The target is the bacterial protein ACR.

Target sequence: MVPRILARSATVLAVLLTATGLANAACRADRAEIVGPEGAVAAFRVEIADEPAERQQGLMNRESMGLGEGMLFVFPQQRPLAFWMRNTLIPLDIIFFDETGMLNVIQHGKPLDETSLPGGDSQYVLEINGGLAERMGIGEGSVLRHPAVDQDLAAAPCE

Starting binder sequence: MLYFKNKKAEEIGKKIWKHLKKRLSKKEANELYDKVEQKVYEKNIDLDIKSKKDIKKILKKLGLEKDEEEVMKEVLEEILKE

This is the structural model for those sequences.
């Protein structure tokens, strides 16, 4: 349900009063939010990797990434996933989420390490600078909020 | 992500994606590619294609649904011609 379409077609007052129009600007394609058990939220500006070529490239050959930045990998369905740090020059926290957006596991990627890093049955993966997950309190019980998560399944829905 | 034994296998994966996009919608191609990628990884399938005999072995190991197998057969045969 696109707020700007509803705002123009139905009722201007209703759109202005909805949390999705004013309070939840964060549920944008370029922003991945992490919701903790007590409502603590981290947010990252993300590039989206949702096609095979993009998911294979990932952050390869990047010499740096801003602390507030990341890459969100989106798979067509939940399945056993494994990642690696082939051609990846910066340390990464690799955060795997299931089809509901619930965190499965955090792997710590070392630059250029081609060891397989398993993520269990997952559908979304967020890559951020190494060490940030711990510093921001991202761990067990964390939930990804992003429009790419199937909203019928989402543990932290956009609306 | 997809675990290829060598650079030749990675190149075949890129060709699979290229040819799937020609035959299917973006959504369908992405879904089939991901399924194939999963099966190649899980079953350690060798994607070194030198003949139609190799294609038959790959398709058998993939174990795809009938219409998916038909699409993949055409894709792999196109790759063999290259």
């Amino acid at each position: 349900m696109v707020p700007r379409i509803l705002a123009r077609s139905a009722t201007v007052l209703a759109v202005l009063l909805t949390a999705t129009g004013l309070a939840n600007a964060a549920c944008r394609a370029d922003r991945a939010e992490i919701v903790g058990p007590e409502g603590a939220v981290a947010a990252f500006r993300v590039e989206i990797a949702d096609e095979p070529a993009e998911r294979q490239q990932g952050l390869m050959n990047r010499e740096s990434m801003g602390l507030g930045e990341g890459m969100l990998f989106v798979f067509p369905q939940q399945r056993p996933l494994a990642f690696w740090m082939r051609n990846t020059l910066i340390p990464l926290d690799i955060i795997f989420f299931d089809e509901t957006g619930m965190l499965n596991v955090i792997q710590h990627g070392k630059p250029l390490d081609e060891t397989s890093l398993p993520g269990g049955d997952s559908q979304y993966v967020l890559e951020i600078n190494g060490g940030l997950a711990e510093r921001m309190g991202i761990g067990e019980g964390s939930v990804l909020r992003h429009p790419a998560v199937d909203q019928d399944l989402a543990a932290a829905p956009c609306e | 992500m997809l675990y290829f034994k060598n650079k030749k296998a990675e190149e075949i994966g890129k060709k699979i994606w290229k040819h799937l996009k020609k035959r299917l919608s973006k959504k369908e191609a992405n879904e089939l590619y991901d399924k194939v990628e999963q099966k190649v990884y899980e079953k350690n399938i060798d994607l070194d294609i030198k003949s139609k005999k190799d294609i038959k072995k790959i398709l058998k190991k993939l174990g795809l649904e009938k219409d998916e197998e038909e699409v993949m057969k055409e894709v792999l045969e196109e790759i063999l011609k290259e």

All structures and binding effects described here are computed, and none has been measured.

## Design 1: E10D/Y33M/D34Y

In the starting binder, E10 and D34 form salt bridges with target R86 and R79, respectively, while Y33 rests on target P52 and hydrogen-bonds to target Q56. The design is predicted to bind far more weakly, so the start remains the current lead. No reliable complex emerges; losing the charge at binder position 34 is one possible cause.

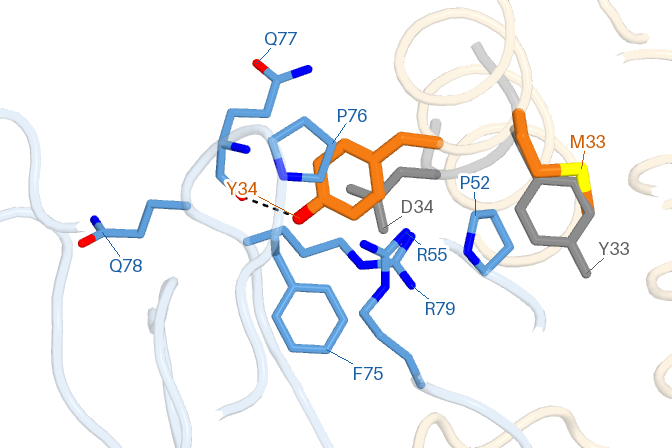
D34Y/Y33M near target P52, P76 and R79, with old side chains gray, new ones orange and target residues blue. In every panel, a dashed line is a polar contact in that particular model; some don't hold up in repeat predictions, and the text doesn't count them.

## Design 2: M1E/K26H/N30I/D34L

Binder M1 lies against target F75 and F83, and N30 hydrogen-bonds to target D50 and R55. Binder K26 and D34 pair with target E51 and R79. Predicted binding is much weaker, and the binder's placement is uncertain. Isoleucine and leucine cannot supply the old polar bonds, which may contribute.

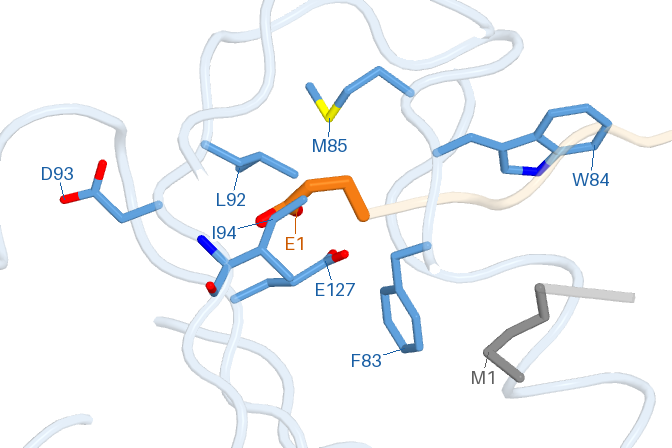
M1E laid onto the earlier pose, near target F83, W84 and E127.

## Design 3: M1L/K26L/Y41T

M1 contacts target F75 and F83, K26 pairs with target E51, and Y41 grazes target S116. This design is predicted to bind more weakly. Binder L1 keeps both aromatic partners, and L26 still touches target E51 but cannot form the salt bridge, a plausible cost.

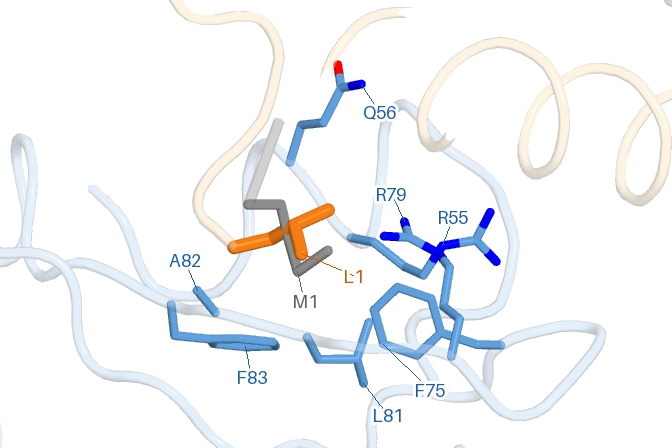
M1L beside target R55, F75 and F83.

## Design 4: E10D/E31Y/E37L

The three glutamates meet target R86, P76 and R79, respectively. Weaker binding is predicted. D10 now hydrogen-bonds to target Q56, Y31 leans on target Q77, and binder L37 finds no lasting partner. The new contacts probably fail to repay the lost salt bridges.

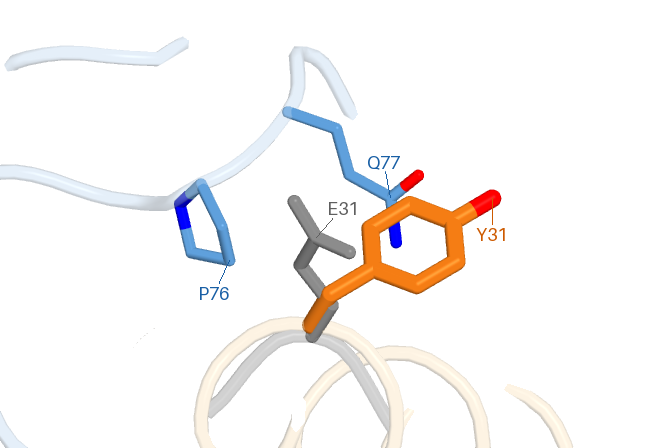
E31Y beside target P76 and Q77.

## Design 5: E37G/Q38F/E42P

Binder E37 and Q38 both contact target R79, and E42 brushes target P80. The variant is expected to bind more weakly. F38 reaches target R79 and P80, but the salt bridge from binder position 37 disappears. Glycine and proline may also destabilize the binder's second helix.

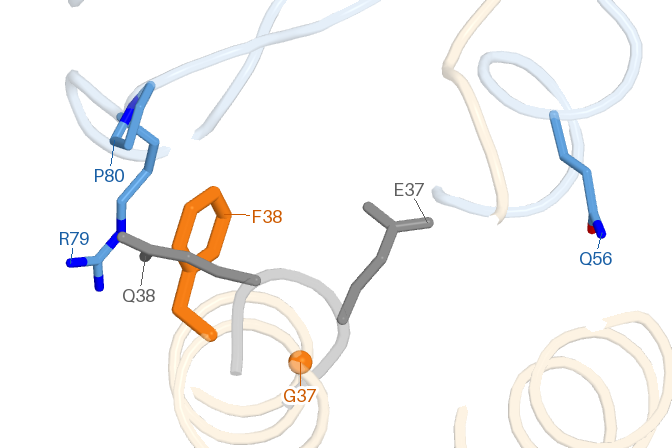
Q38F/E37G near target R79 and P80.

## Design 6: K26M/D34K/E37R

K26 pairs with target E51, while both binder acids pair with target R79. Modelled binding weakens sharply, with no dependable arrangement of the chains. Two positive side chains facing an arginine would likely turn attraction into repulsion.

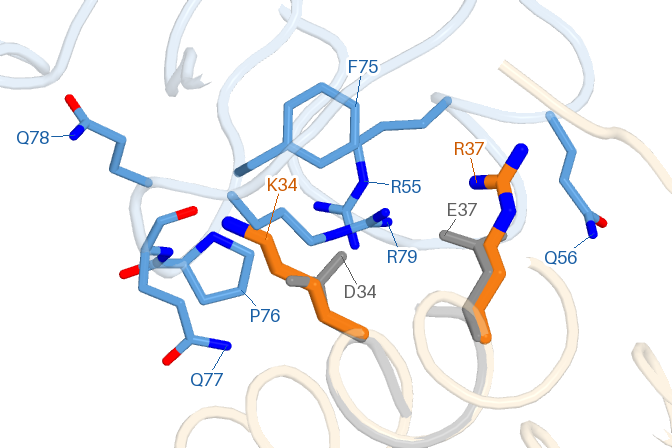
D34K/E37R laid onto the earlier pose, near target P76 and R79.

## Design 7: M1L/K7N/D34N/E37A

M1 sits on target F75 and F83, K7 skims target R86, and binder D34 and E37 pair with target R79. The design is predicted to bind far more weakly. Its contacts cannot be trusted, but neutralizing both partners of target R79 is a reasonable suspect.

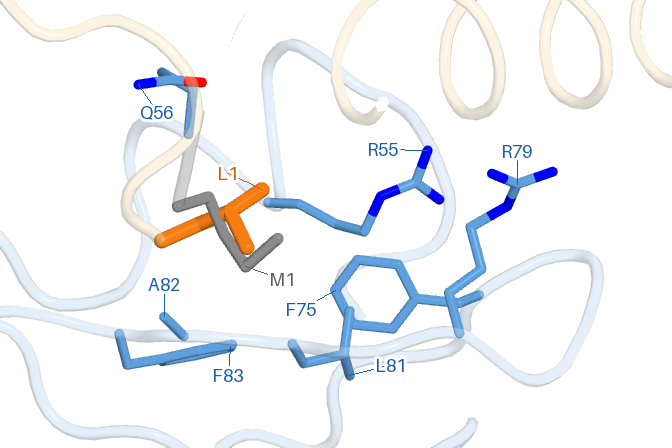
M1L near target F75, L81 and F83.

## Design 8: K7R/E10S/N30M

Binder K7 grazes target R86, with which binder E10 forms a salt bridge, and N30 hydrogen-bonds to target D50 and R55. The prediction is weaker binding. R7 gains a salt bridge to target E114 but sits close to the positive target R86. Binder S10 and M30 make only glancing contacts, so the lost polar bonds probably outweigh the gain.

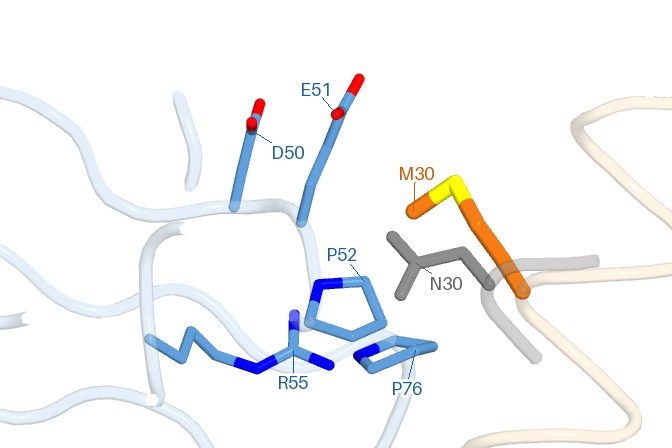
N30M near target D50, R55 and P76.

## Design 9: Y3F/Y33E/D67E

Y3 rests on target W84, Y33 contacts target P52 and Q56, and binder D67 has no steady partner. Predicted to bind more tightly, this design becomes the current lead, carrying all three replacements forward.

F3 lies along target A82, F83, W84 and S116, and its backbone hydrogen-bonds to that of target A82. M1 gains target Q57 and F73, E33 keeps target P52, and binder E67 stays out of contact. Removing the tyrosine hydroxyl may let the binder's N-terminus settle against the target strand, although no design isolates that replacement.

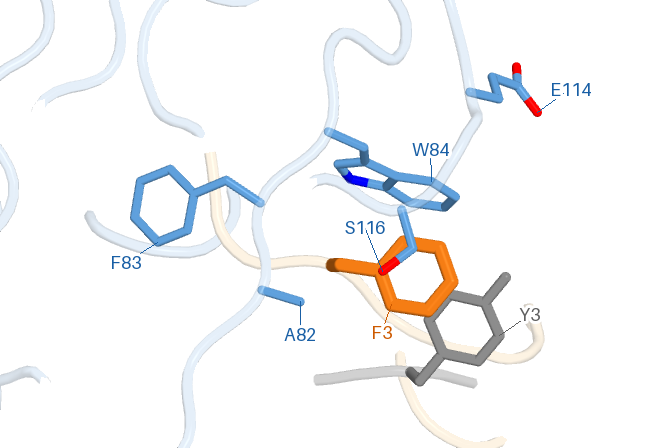
Y3F near target A82, F83 and W84, with the old binder laid onto the new pose.

## Design 10: M1Q/K35E/E37H/K56E

M1 now sits among target residues including M60, F73 and W84, and E37 pairs with target R79. Neither lysine contacts the target steadily. Tighter binding is predicted, and all four replacements enter the current lead.

Q1 keeps most of methionine's packing and adds hydrogen bonds to target T88 and the backbone of target R86. H37 hydrogen-bonds to target R79, so an acid is not essential here. Glutamine's amide may suit a partly polar pocket, though the credit cannot be divided.

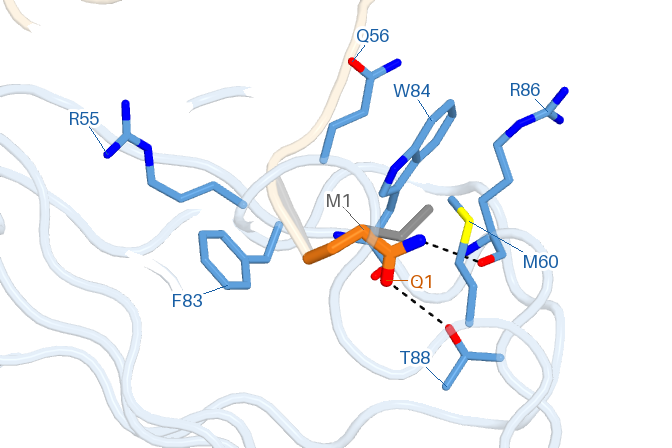
M1Q among target M60, W84, R86 and T88.

## Design 11: Q1Y/L2M/N30F/E42N

Binder Q1 occupies that pocket, L2 covers target F75 and F83, N30 bonds to target D50 and R55, and E42 brushes target P80. This combination is predicted to bind much more weakly. No credible complex forms, perhaps because the aromatic rings crowd sites that suited amides.

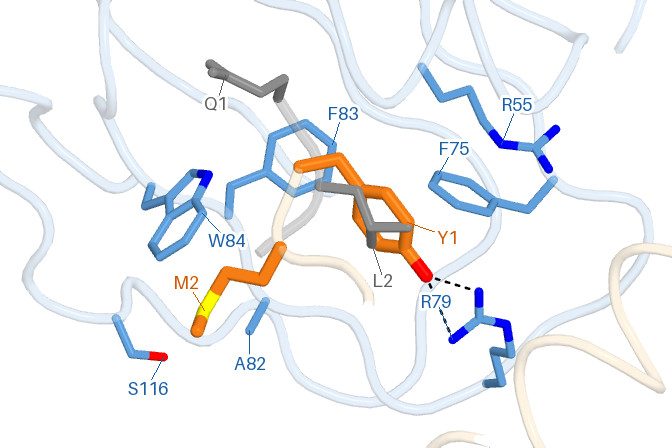
Q1Y/L2M near target F75, F83 and W84.

## Design 12: F3M/E10L/E33D/D34E

F3 lines the target strand, E33 touches target P52, and binder E10 and D34 pair with target R86 and R79. Computed binding is far weaker. Binder M3 and D33 keep their partners, and E34 pairs with both target R55 and R79. However, binder L10 loses the salt bridge and H37 its hydrogen bond to target R79. These losses may matter, but the contacts do not fully explain so large a drop.

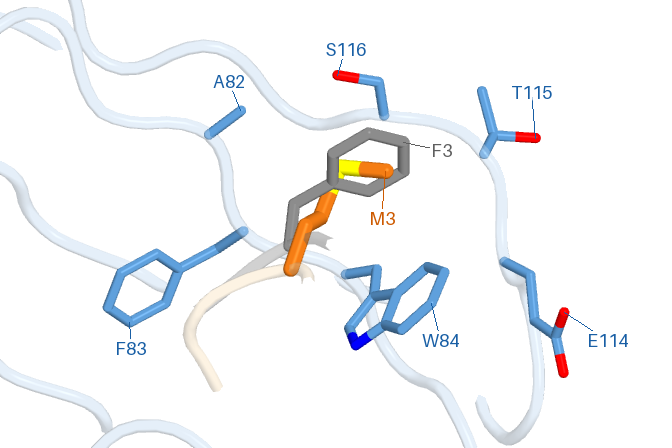
F3M beside target A82, F83, W84 and S116.

## Design 13: Q1D/F4L/E10W

Q1 bonds through its backbone to target E127, F4 lies on target Q56 and W84, and E10 pairs with target R86. The design is expected to bind far more weakly. D1 puts negative charge near target E127, binder L4 makes only slight contact, and binder W10 gives up the salt bridge. Each could contribute.

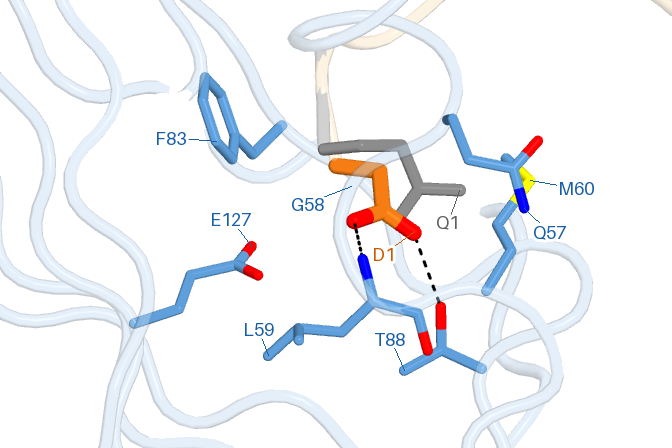
Q1D near target M60, T88 and E127.

## Design 14: I12V/G13M/K14L

Of these residues in the binder's first helix, only K14 has a steady contact, with target Q56. The design is predicted to bind more tightly and becomes the current lead, with all three replacements kept. L14 rests on target A53, a suitable nonpolar partner. Binder V12 and M13 make no lasting target contact, so any contribution probably comes through the binder's own fold.

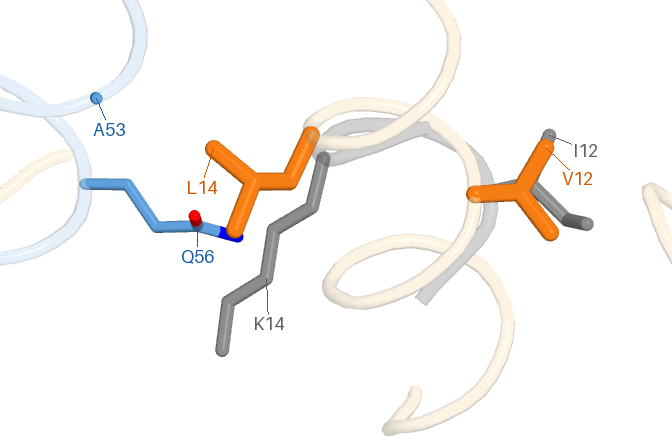
K14L/I12V with target A53 and Q56.

## Design 15: L2T/L14D/D34N/Y41K

L2 covers target F75 and F83, L14 meets target A53, D34 pairs with target R79, and Y41 skims target A82 and S116. Much weaker binding is predicted, without a trustworthy pose. Giving up two hydrophobic side chains and a charge pair together is a likely reason.

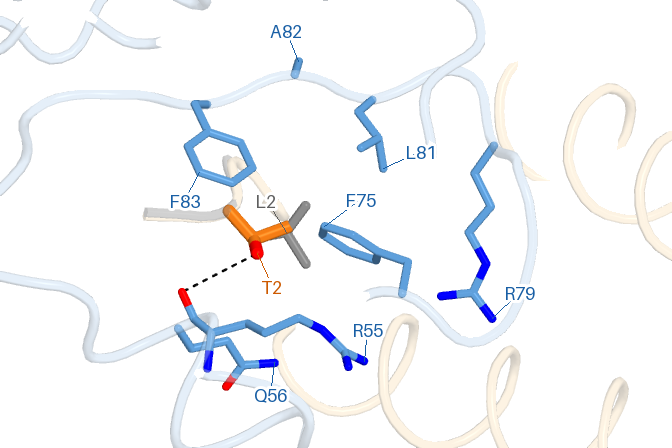
L2T near target R55, F75 and F83.

## Design 16: F3V/W17G/N30F

F3 follows the target strand, W17 lies on target E51 and P52, and N30 bonds to target D50 and R55. The variant is modelled to bind more weakly. V3 keeps its backbone bond but loses target S116, and binder G17 loses contact. F30 finds new packing around target F75, apparently too little to compensate.

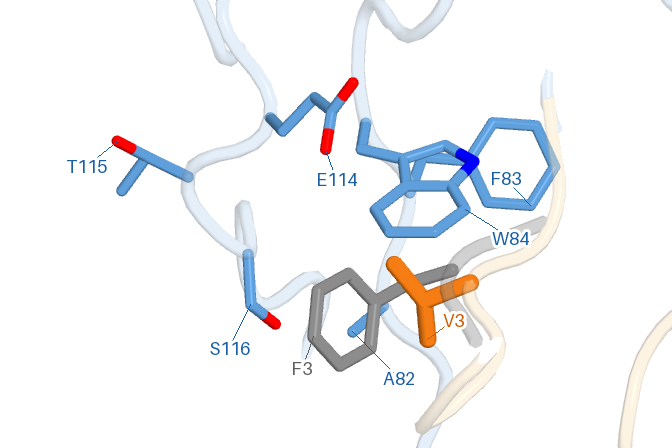
F3V beside target A82, W84 and S116.

## Design 17: L14A/N30T/Q38N

L14 touches target A53, N30 bonds to target D50 and R55, and Q38 leans on target R79. Predicted binding weakens. Binder N38 keeps its partner, but binder A14 and T30 only graze the surface, and H37 loses its bond to target R79. The shorter side chains probably lack the necessary reach.

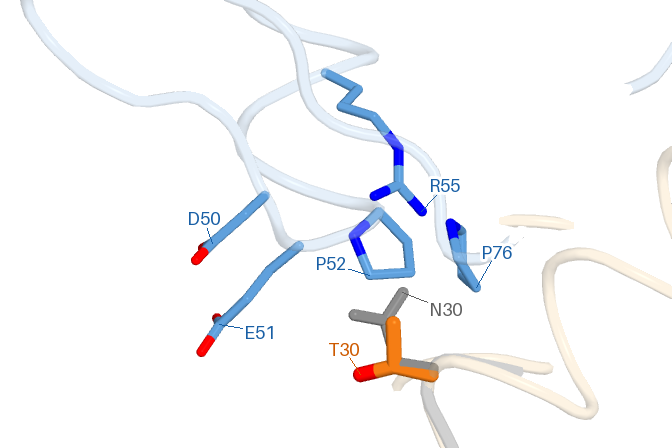
N30T near target D50, P52 and R55.

## Design 18: L2M/F4W/K7Q

L2 contacts target F75 and F83, F4 contacts target Q56 and W84, and K7 sits near the like-charged target R86. The design is predicted to bind far more weakly. Although that repulsion is removed, M2 loses target F83, W4 loses target W84, and Q1 loses target F73. This suggests that the N-terminal fit depends on shape as well as hydrophobicity.

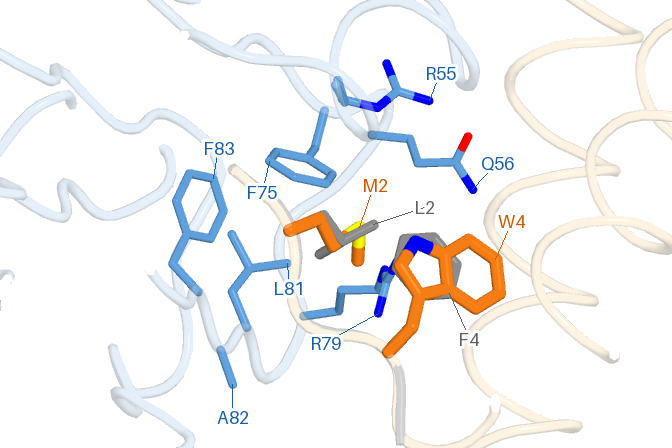
L2M/F4W near target Q56, F75 and F83.

## What the target favors

The best overall is design 14, predicted to bind far more tightly than the start. It carries M1Q/Y3F/I12V/G13M/K14L/Y33E/K35E/E37H/K56E/D67E.

Final binder sequence: QLFFKNKKAEEVMLKIWKHLKKRLSKKEANELEDEVHQKVYEKNIDLDIKSKKDIEKILKKLGLEKEEEEVMKEVLEEILKE

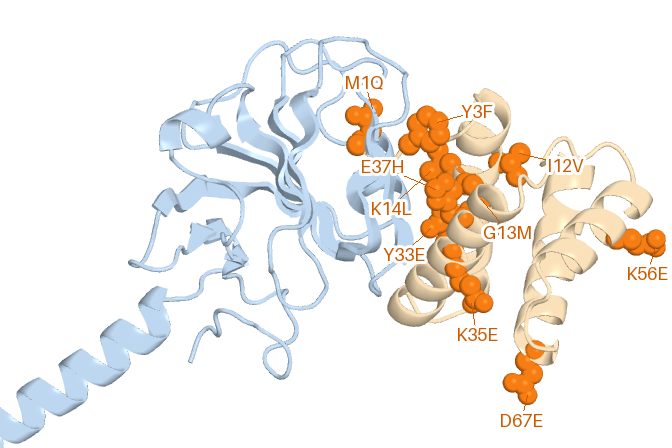
The final complex, with the target pale blue, the binder pale orange and side chains that differ from the start as orange spheres.

Because replacements always come in groups, preferences at single positions are inferences. The predictions favor a binder N-terminus that hydrogen-bonds to the backbone of target A82 and W84. Binder Q1 offers a neutral amide to the pocket by target T88, while binder L2, F3 and F4 fit hydrophobic side chains against target F75, F83 and W84.

Along the helices, they favor E10 opposite target R86, nonpolar L14 on target A53, bulky W17 over target P52, and positive K26 beside target E51. The amide of N30 suits target D50 and R55. Target R79 is best met by binder D34, supported by binder H37 and Q38.

The predictions argue most consistently against replacing binder D34, since every design that does so is computed to bind far more weakly, even with glutamate. They also disfavor replacing binder E10 or N30, placing positive charge near target R79 or negative charge near target E127, reshaping binder L2, F3 or F4, and putting glycine or proline into the contact faces of the helices.